# Reading a nanobody interface on the methyltransferase RlmH

A glutamate stands out among the leucines, alanines and tyrosines of a largely helical patch on RlmH, the 23S rRNA (pseudouridine(1915)-N(3))-methyltransferase from Clostridiaceae. This patch is the target site for a nanobody. Every structure and binding effect described here comes from computation, not from measurement.

Target sequence: MTIHLLCLGTLKENYLKDAQRDLVASLVRKNGINSCQIIEFNEEPLNEQASQGQIQSALAMEATRIREKIPKNARLICLDINGKPAKPDFFAAVRTKMQDIGQTDLVLIIGGSNGIHESLKRQAKHRISFSHLTYPHQLFRIALLEALALYL

Starting nanobody: QVQLVESGGGSVQAGGSLRLSCAASGQTIIIFVMGWFRQAPGKEREGVAALRILLGVPYYADSVKGRFTVSLDNAKNTVYLQMNSLKPEDTALYYCAAALLPRRGGLRPANYAYWGQGTQVTVSA

The predicted pose of the binder on its target:
């Protein structure tokens, strides 16, 4: 299995980069996990006074760039605050299903400050949340990697 | 730099309860795992409980499972150890510890970078 983590934004602090590297190393040591690829995308710039229409246009442009990096026949998961809360058994069940149908690519999308465009959410097989307290955007990626390392 | 301060220790009779607190302060570095450890006189320091902060996932030593509960208060940046059904064997100096890498943690002291000074728990028969 190849894991593709498609993230809006970059990690800015060294301790977060260290945590990411540590978790990716732990994740690829799991049996049946071949690699974990992380692709960072820039958020489309918006001013503080942006209208909902301007926000939706920015999200659509982000979605276009993200979609170009989704492999064919991939299982797609969107991280969405309004998604179904992920229990520990969710990731193991996804892995089992992918094995059953011969799916080799798992794609997880982490949106930026304004979330993920609806077109990507509709394309996703799963829309999940962690039901955690509000994290700074960069910590959410680390929490997701930790969950994958533990439960996938 | 991370500073850890334990509180809530004391003396109780067997069957009693105590709640320990560990307040974290200092630099804005994220703590990924908080651990509780104990050391009785003449014994090695042993792991009691740990909490993965981002996921809220706890670990417990077999000797305390079902009796102790670890929890987090995000608003106060404080981790608690609720100790119920206390036994004389639980008498020890209790430490909290912090790990700054997510896969570091569990119940091994060597995985923790920062330590509190400890709070005494004494359980009389």
């Amino acid at each position: 299995m190849t894991i593709h983590l498609l993230c809006l934004g970059t990690l800015k602090e060294n301790y977060l980069k260290d945590a990411q590297r540590d978790l990716v190393a732990s994740l690829v040591r799991k049996n049946g996990i071949n690699s974990c690829q992380i692709i960072e995308f820039n958020e489309e710039p918006l001013n503080e006074q942006a209208s909902q229409g301007q926000i939706q246009s920015a999200l659509a442009m982000e979605a276009t760039r993200i979609r170009e990096k989704i492999p064919k026949n991939a299982r797609l998961i969107c991280l969405d605050i309004n998604g179904k809360p992920a229990k520990p058994d969710f990731f193991a069940a996804v892995r089992t299903k992918m094995q059953d149908i011969g799916q080799t690519d798992l794609v997880l999308i982490i949106g930026g400050s304004n979330g993920i465009h609806e077109s990507l959410k509709r394309q996703a097989k799963h829309r999940i949340s962690f039901s955690h307290l509000t994290y700074p955007h960069q910590l959410f990626r680390i929490a997701l990697l930790e969950a994958l390392a533990l439960y996938l | 730099q991370v500073q850890l301060v334990e509180s809530g220790g004391g003396s109780v009779q067997a069957g009693g309860s105590l709640r320990l607190s560990c307040a974290a302060s200092g630099q804005t570095i994220i703590i990924f795992v908080m651990g509780w450890f104990r050391q009785a006189p003449g014994k090695e320091r042993e792991g009691v409980a740990a909490l993965r902060i981002l996921l809220g996932v706890p670990y417990y030593a077999d000797s305390v499972k079902g009796r102790f509960t670890v929890s987090l208060d995000n608003a106060k940046n404080t981790v608690y150890l609720q100790m119920n059904s206390l036994k004389p064997e639980d008498t020890a100096l209790y430490y909290c510890a912090a790990a700054l890498l997510p896969r570091r943690g569990g119940l091994r002291p060597a995985n923790y970078a920062y330590w509190g000074q400890g709070t005494q728990v004494t359980v009389s028969a």

Residues are numbered sequentially along each chain, not by an antibody scheme. In the starting model, the binder's CDR1 lies against target Y15. In CDR2, binder R52 forms a salt bridge with that glutamate, target E146, while binder L54 and L55 cover the hydrophobic surface nearby. CDR3 rests on the helix carrying target D18, A19, D22 and L23. Each step starts from the best design so far and is compared with it.

## Contacts across the three loops

Q: Is binding impaired by I30→L/L101→F?

A: Yes, it is predicted to be severely impaired. Binder I30 originally touches target Y15 and L139, and binder L101 touches target D18, but the variant cannot be placed reliably on the target. Both substitutions stay hydrophobic, so shape may be the difficulty, though neither can be blamed alone.

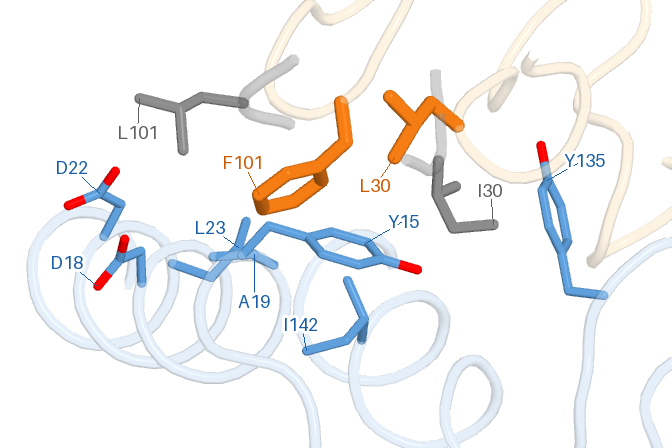
I30→L/L101→F near target Y15, D18 and D22, with old side chains in gray, new ones in orange and target residues in blue. In every panel, a dashed line is a polar contact in that particular model; the text goes by what most predictions agree on, which may be fewer bonds.

Q: How does the L54→Y variant fare against the target, compared with the best design so far?

A: It fares far worse in the prediction. Binder L54 nestles against target Y135, I142 and A143, with a backbone hydrogen bond to Y135. With tyrosine, no dependable binding arrangement emerges, which suggests that a long, rigid ring does not fit there.

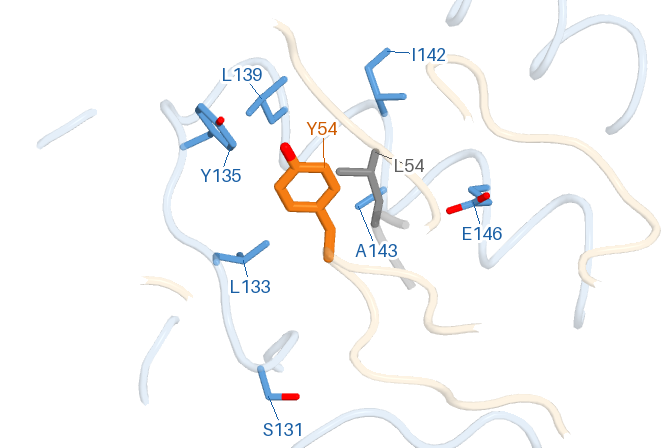
L54→Y among target Y135, L139, I142 and A143.

Q: After R103→F, does the nanobody bind more or less avidly?

A: Much less avidly, the model suggests. Binder R103 holds target D22 through a salt bridge and a backbone hydrogen bond, despite lying near the like charge of target R29. Phenylalanine makes no lasting contact, and binder L55 also loses target A143. Giving up the charge pair probably costs more than easing the repulsion gains.

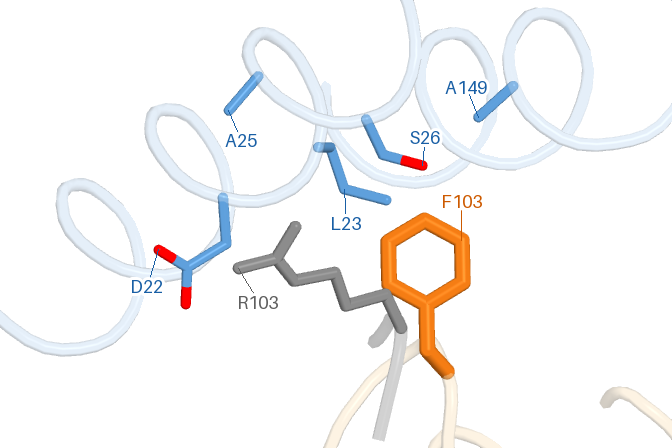
R103→F beside target D22, L23 and S26.

Q: How is binding affected by I30→Q?

A: Positively, by prediction, and this variant becomes the best design so far. Glutamine keeps the contact with target Y15 but gives up target L139. Meanwhile, binder F32 gains target Y15 and binder L54 picks up target L139. The glutamine shows no new hydrogen bond to the target, so the benefit may come from letting other hydrophobic side chains settle more closely.

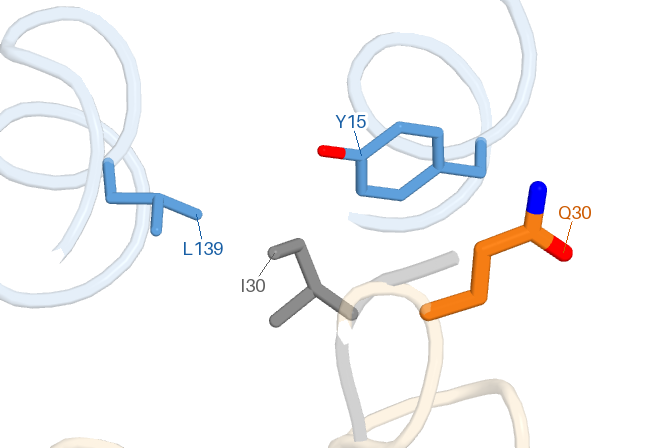
I30→Q with target Y15 and L139.

## CDR2 and its neighbors along the target's E146 helix

Q: Would swapping the best design so far for the L55→A/L101→Y variant improve our hit?

A: No, it is a large predicted setback. Binder L55 spans target F130, A143, E146 and A147, while binder L101 lies against target D18 and D22. The variant finds no convincing position on the target. Alanine would leave much of the leucine's patch uncovered, but the tyrosine may contribute too.

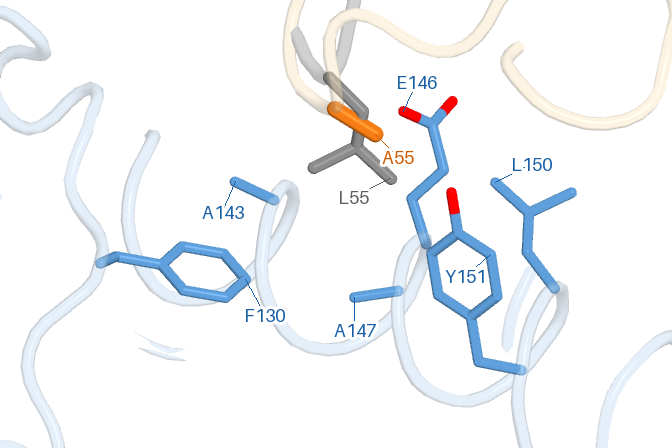
L55→A facing target F130, A143, E146 and A147.

Q: Is binding impaired by L55→N?

A: Yes, modelled binding is impaired. Asparagine trades the leucine's broad packing for hydrogen bonds to target E146 and the backbone of target A143, and binder L54 loses target L139. Polar groups must shed water to form such bonds, so these probably fail to repay the lost hydrophobic contact.

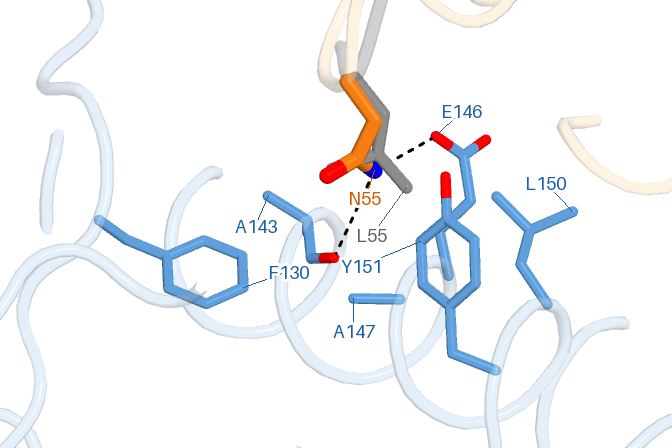
L55→N near target F130, A143 and E146.

Q: How does I53→M/L55→V compare with the best design so far?

A: It is predicted to fare worse. Binder position 53 has no stable contact before or after, while valine at 55 reaches only target E146, losing F130, A143 and A147. Valine's shorter reach is the likelier cause, although methionine could affect the loop indirectly.

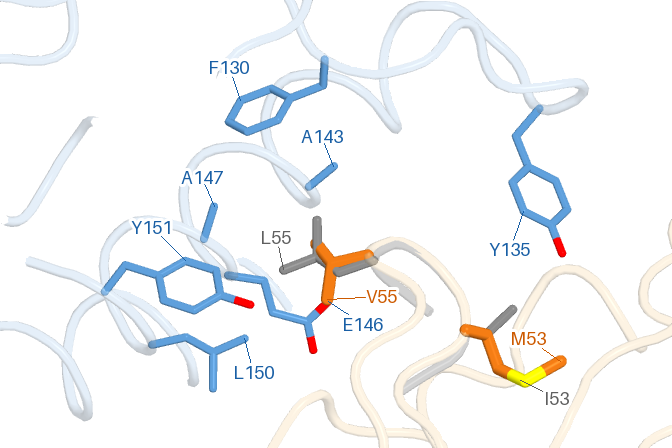
I53→M/L55→V with target F130, Y135, A143 and E146.

Q: After I29→G/V57→L, is the target bound more or less avidly?

A: Far less avidly, according to the prediction. In the best design so far, binder I29 rests on target P136, and binder V57 only grazes target L150 and Y151. The variant has no reliable bound structure. Glycine might loosen CDR1, or leucine might crowd the edge of the site, but these light contacts do not explain so large a loss.

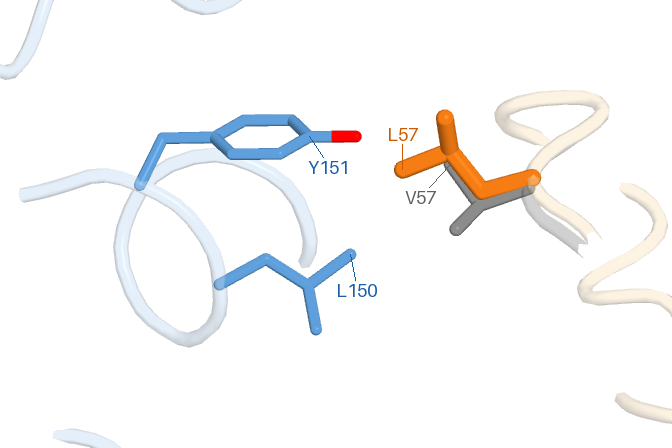
V57→L near target L150 and Y151, with the variant laid onto the earlier design's pose.

Q: What does L54→W do to binding?

A: The computed effect is strongly negative. Tryptophan touches target Y135 and L139 and makes a backbone hydrogen bond to Y135, but it lacks the leucine's contacts with target I142 and A143. Binder L101 also loses target D18. As with tyrosine, a large ring seems unable to sit where leucine does.

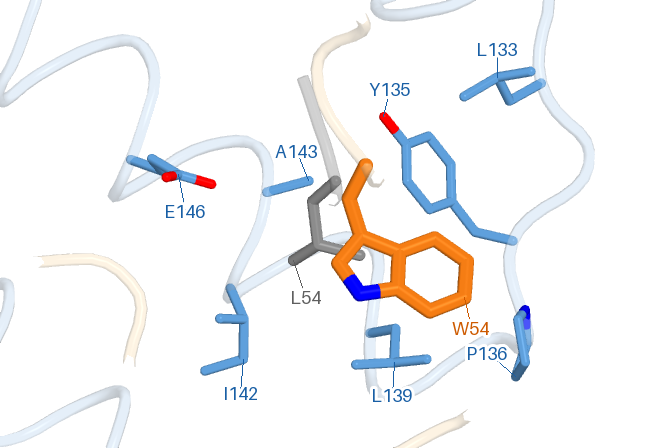
L54→W among target Y135, L139, I142 and A143.

## The surface between target A19 and E146

Q: Would moving to the I53→L/P102→R variant improve our hit?

A: No, a major setback is expected. Binder I53 has no steady partner on the target, whereas binder P102 sits on target A19 and L23. The variant cannot be positioned with confidence. A long, charged arginine plausibly suits this nonpolar spot poorly, though the step does not isolate it.

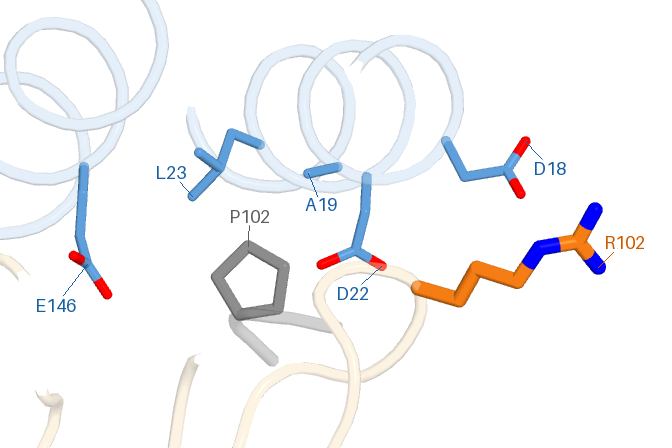
P102→R near target A19, D22 and L23, with the variant laid onto the earlier design's pose.

Q: Does L101→D/P102→I impair binding?

A: No, predicted binding is roughly preserved, though the pair is not carried forward. Aspartate at 101 loses the packing against target D18 and D22 and puts a negative charge near D22. Isoleucine at 102 keeps target A19 and L23 and adds E146. Elsewhere, binder F32 loses target I142 and binder R52 loses target L150. Gains and losses may offset each other, but the contacts do not fully explain the tie.

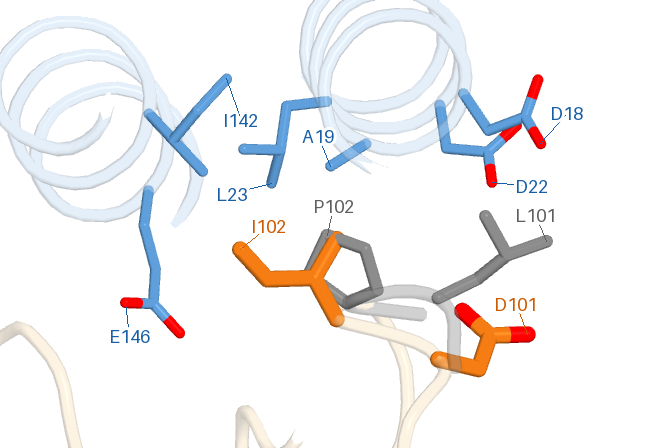
L101→D/P102→I with target D18, A19, D22, L23 and E146.

Q: How does the L54→P/R104→K variant fare beside the best design so far?

A: It fares far worse in the model. Binder L54 fits against target Y135, L139, I142 and A143, while binder R104 has no persistent contact. No trustworthy complex emerges for the variant. Proline shortens the side chain and constrains the backbone, making it the stronger suspect, although lysine is not tested alone.

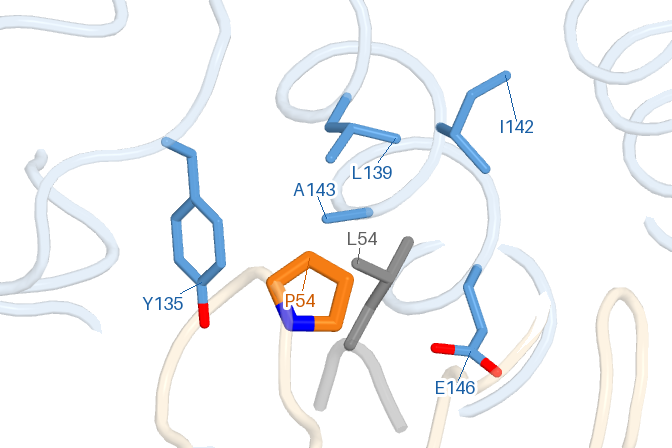
L54→P beside target Y135, L139, I142 and A143.

Q: After F32→H, does the nanobody bind more or less avidly?

A: Much less avidly, the prediction indicates. Binder F32 contacts target Y15, A19 and I142, whereas histidine instead touches and hydrogen-bonds to target E146. Binder R52, L101 and P102 lose packing against target E146, D18 and L23, respectively. Binder L101 gains target Y15, and binder R104 gains a hydrogen bond to target S26, but these apparently cannot replace a nonpolar ring linking the helices.

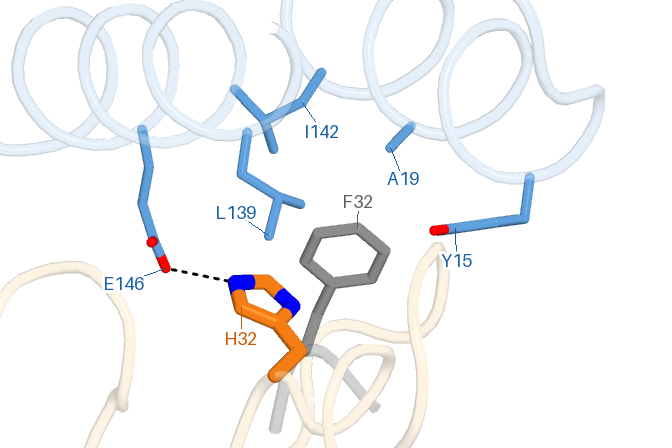
F32→H among target Y15, A19, I142 and E146.

Q: How is binding affected by R52→Q/P102→L?

A: Very negatively, as computed. Binder R52 forms the salt bridge with target E146 and lies along E146 and L150, while binder P102 covers target A19 and L23. The variant has no credible placement. Neutral glutamine cannot supply the charge pair, but this step alone cannot divide the loss between the substitutions.

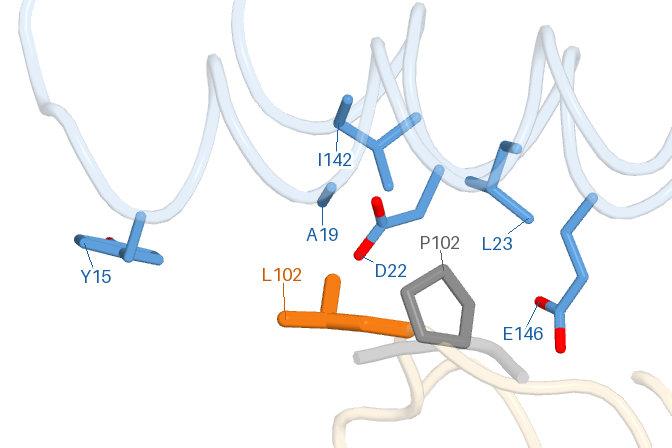
P102→L near target Y15, A19, L23 and E146.

Q: Would adopting P102→L alone improve our hit?

A: No, it is a predicted setback. Leucine keeps target L23 and reaches E146 but loses A19. Isoleucine retained target A19 in the earlier tie, so that contact may matter, though isoleucine came with another substitution. The loss is milder than with R52→Q/P102→L, implying that R52→Q adds harm of its own.

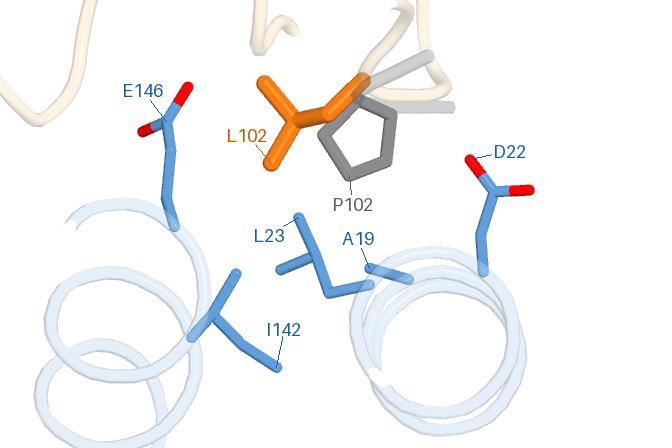
P102→L with target A19, D22, L23 and E146.

Q: Is binding impaired by R52→N?

A: Yes, it is predicted to be greatly impaired. Asparagine lacks the charge to pair with target E146 and probably the length to reach target L150, and the variant yields no reliable complex. This single substitution supports an important role for the arginine, without separating charge from reach.

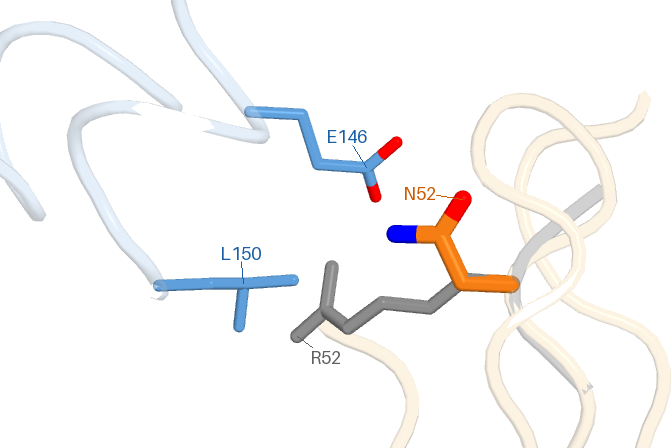
R52→N near target E146 and L150, with the variant laid onto the earlier design's pose.

## CDR1 and CDR3 beside target Y15 and D22

Q: Briefly, how does I29→S/L101→R fare compared with the best design so far?

A: It fares better in the prediction, and both substitutions are kept. Serine at 29 gives up target P136 and only brushes target Y15. Arginine at 101 loses target D18 but stays against D22 and forms a salt bridge with it. A positive charge on this acidic stretch is the likely benefit, though serine's share is unknown.

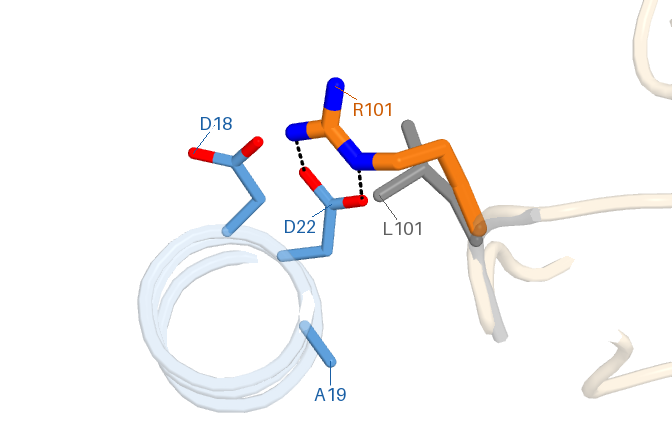
L101→R beside target D18, A19 and D22.

## The whole interface

The best design overall carries I29→S/I30→Q/L101→R. It is predicted to bind far better than the starting nanobody, and its interface is modelled with confidence.

Final sequence: QVQLVESGGGSVQAGGSLRLSCAASGQTSQIFVMGWFRQAPGKEREGVAALRILLGVPYYADSVKGRFTVSLDNAKNTVYLQMNSLKPEDTALYYCAAALRPRRGGLRPANYAYWGQGTQVTVSA

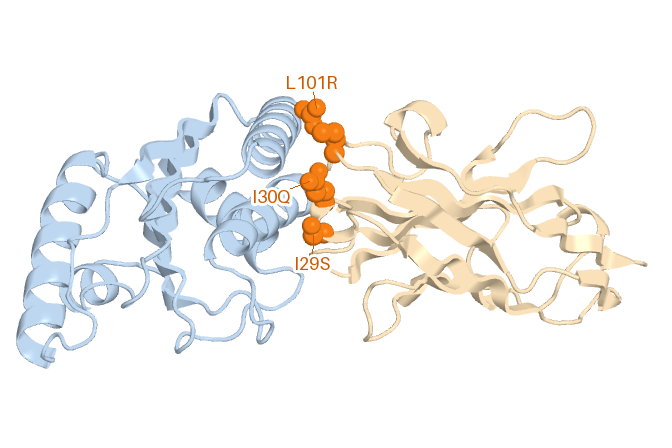
The final complex, with the target in pale blue, the binder in pale orange and side chains that differ from the start as orange spheres.

The predictions favor a closely fitted hydrophobic center. Binder F32 links target Y15, A19 and I142. Binder L54 fits against target Y135, L139, I142 and A143, and binder L55 covers the neighboring patch around target F130 and A147. Binder P102 suits target A19 and L23, where isoleucine may also be tolerated.

They also favor arginines facing the target's acids: binder R52 at target E146, and a CDR3 arginine at target D22. Binder R103 fills that second role at the start, and R101 fills it in the final model. At the CDR1 edge, polar side chains are acceptable, with glutamine preferred to isoleucine at binder position 30.

The changes to avoid, on these predictions, are large aromatic rings at binder position 54, shorter or polar side chains at 55, histidine at 32, leucine at 102, and neutral replacements for an arginine that pairs with a target acid.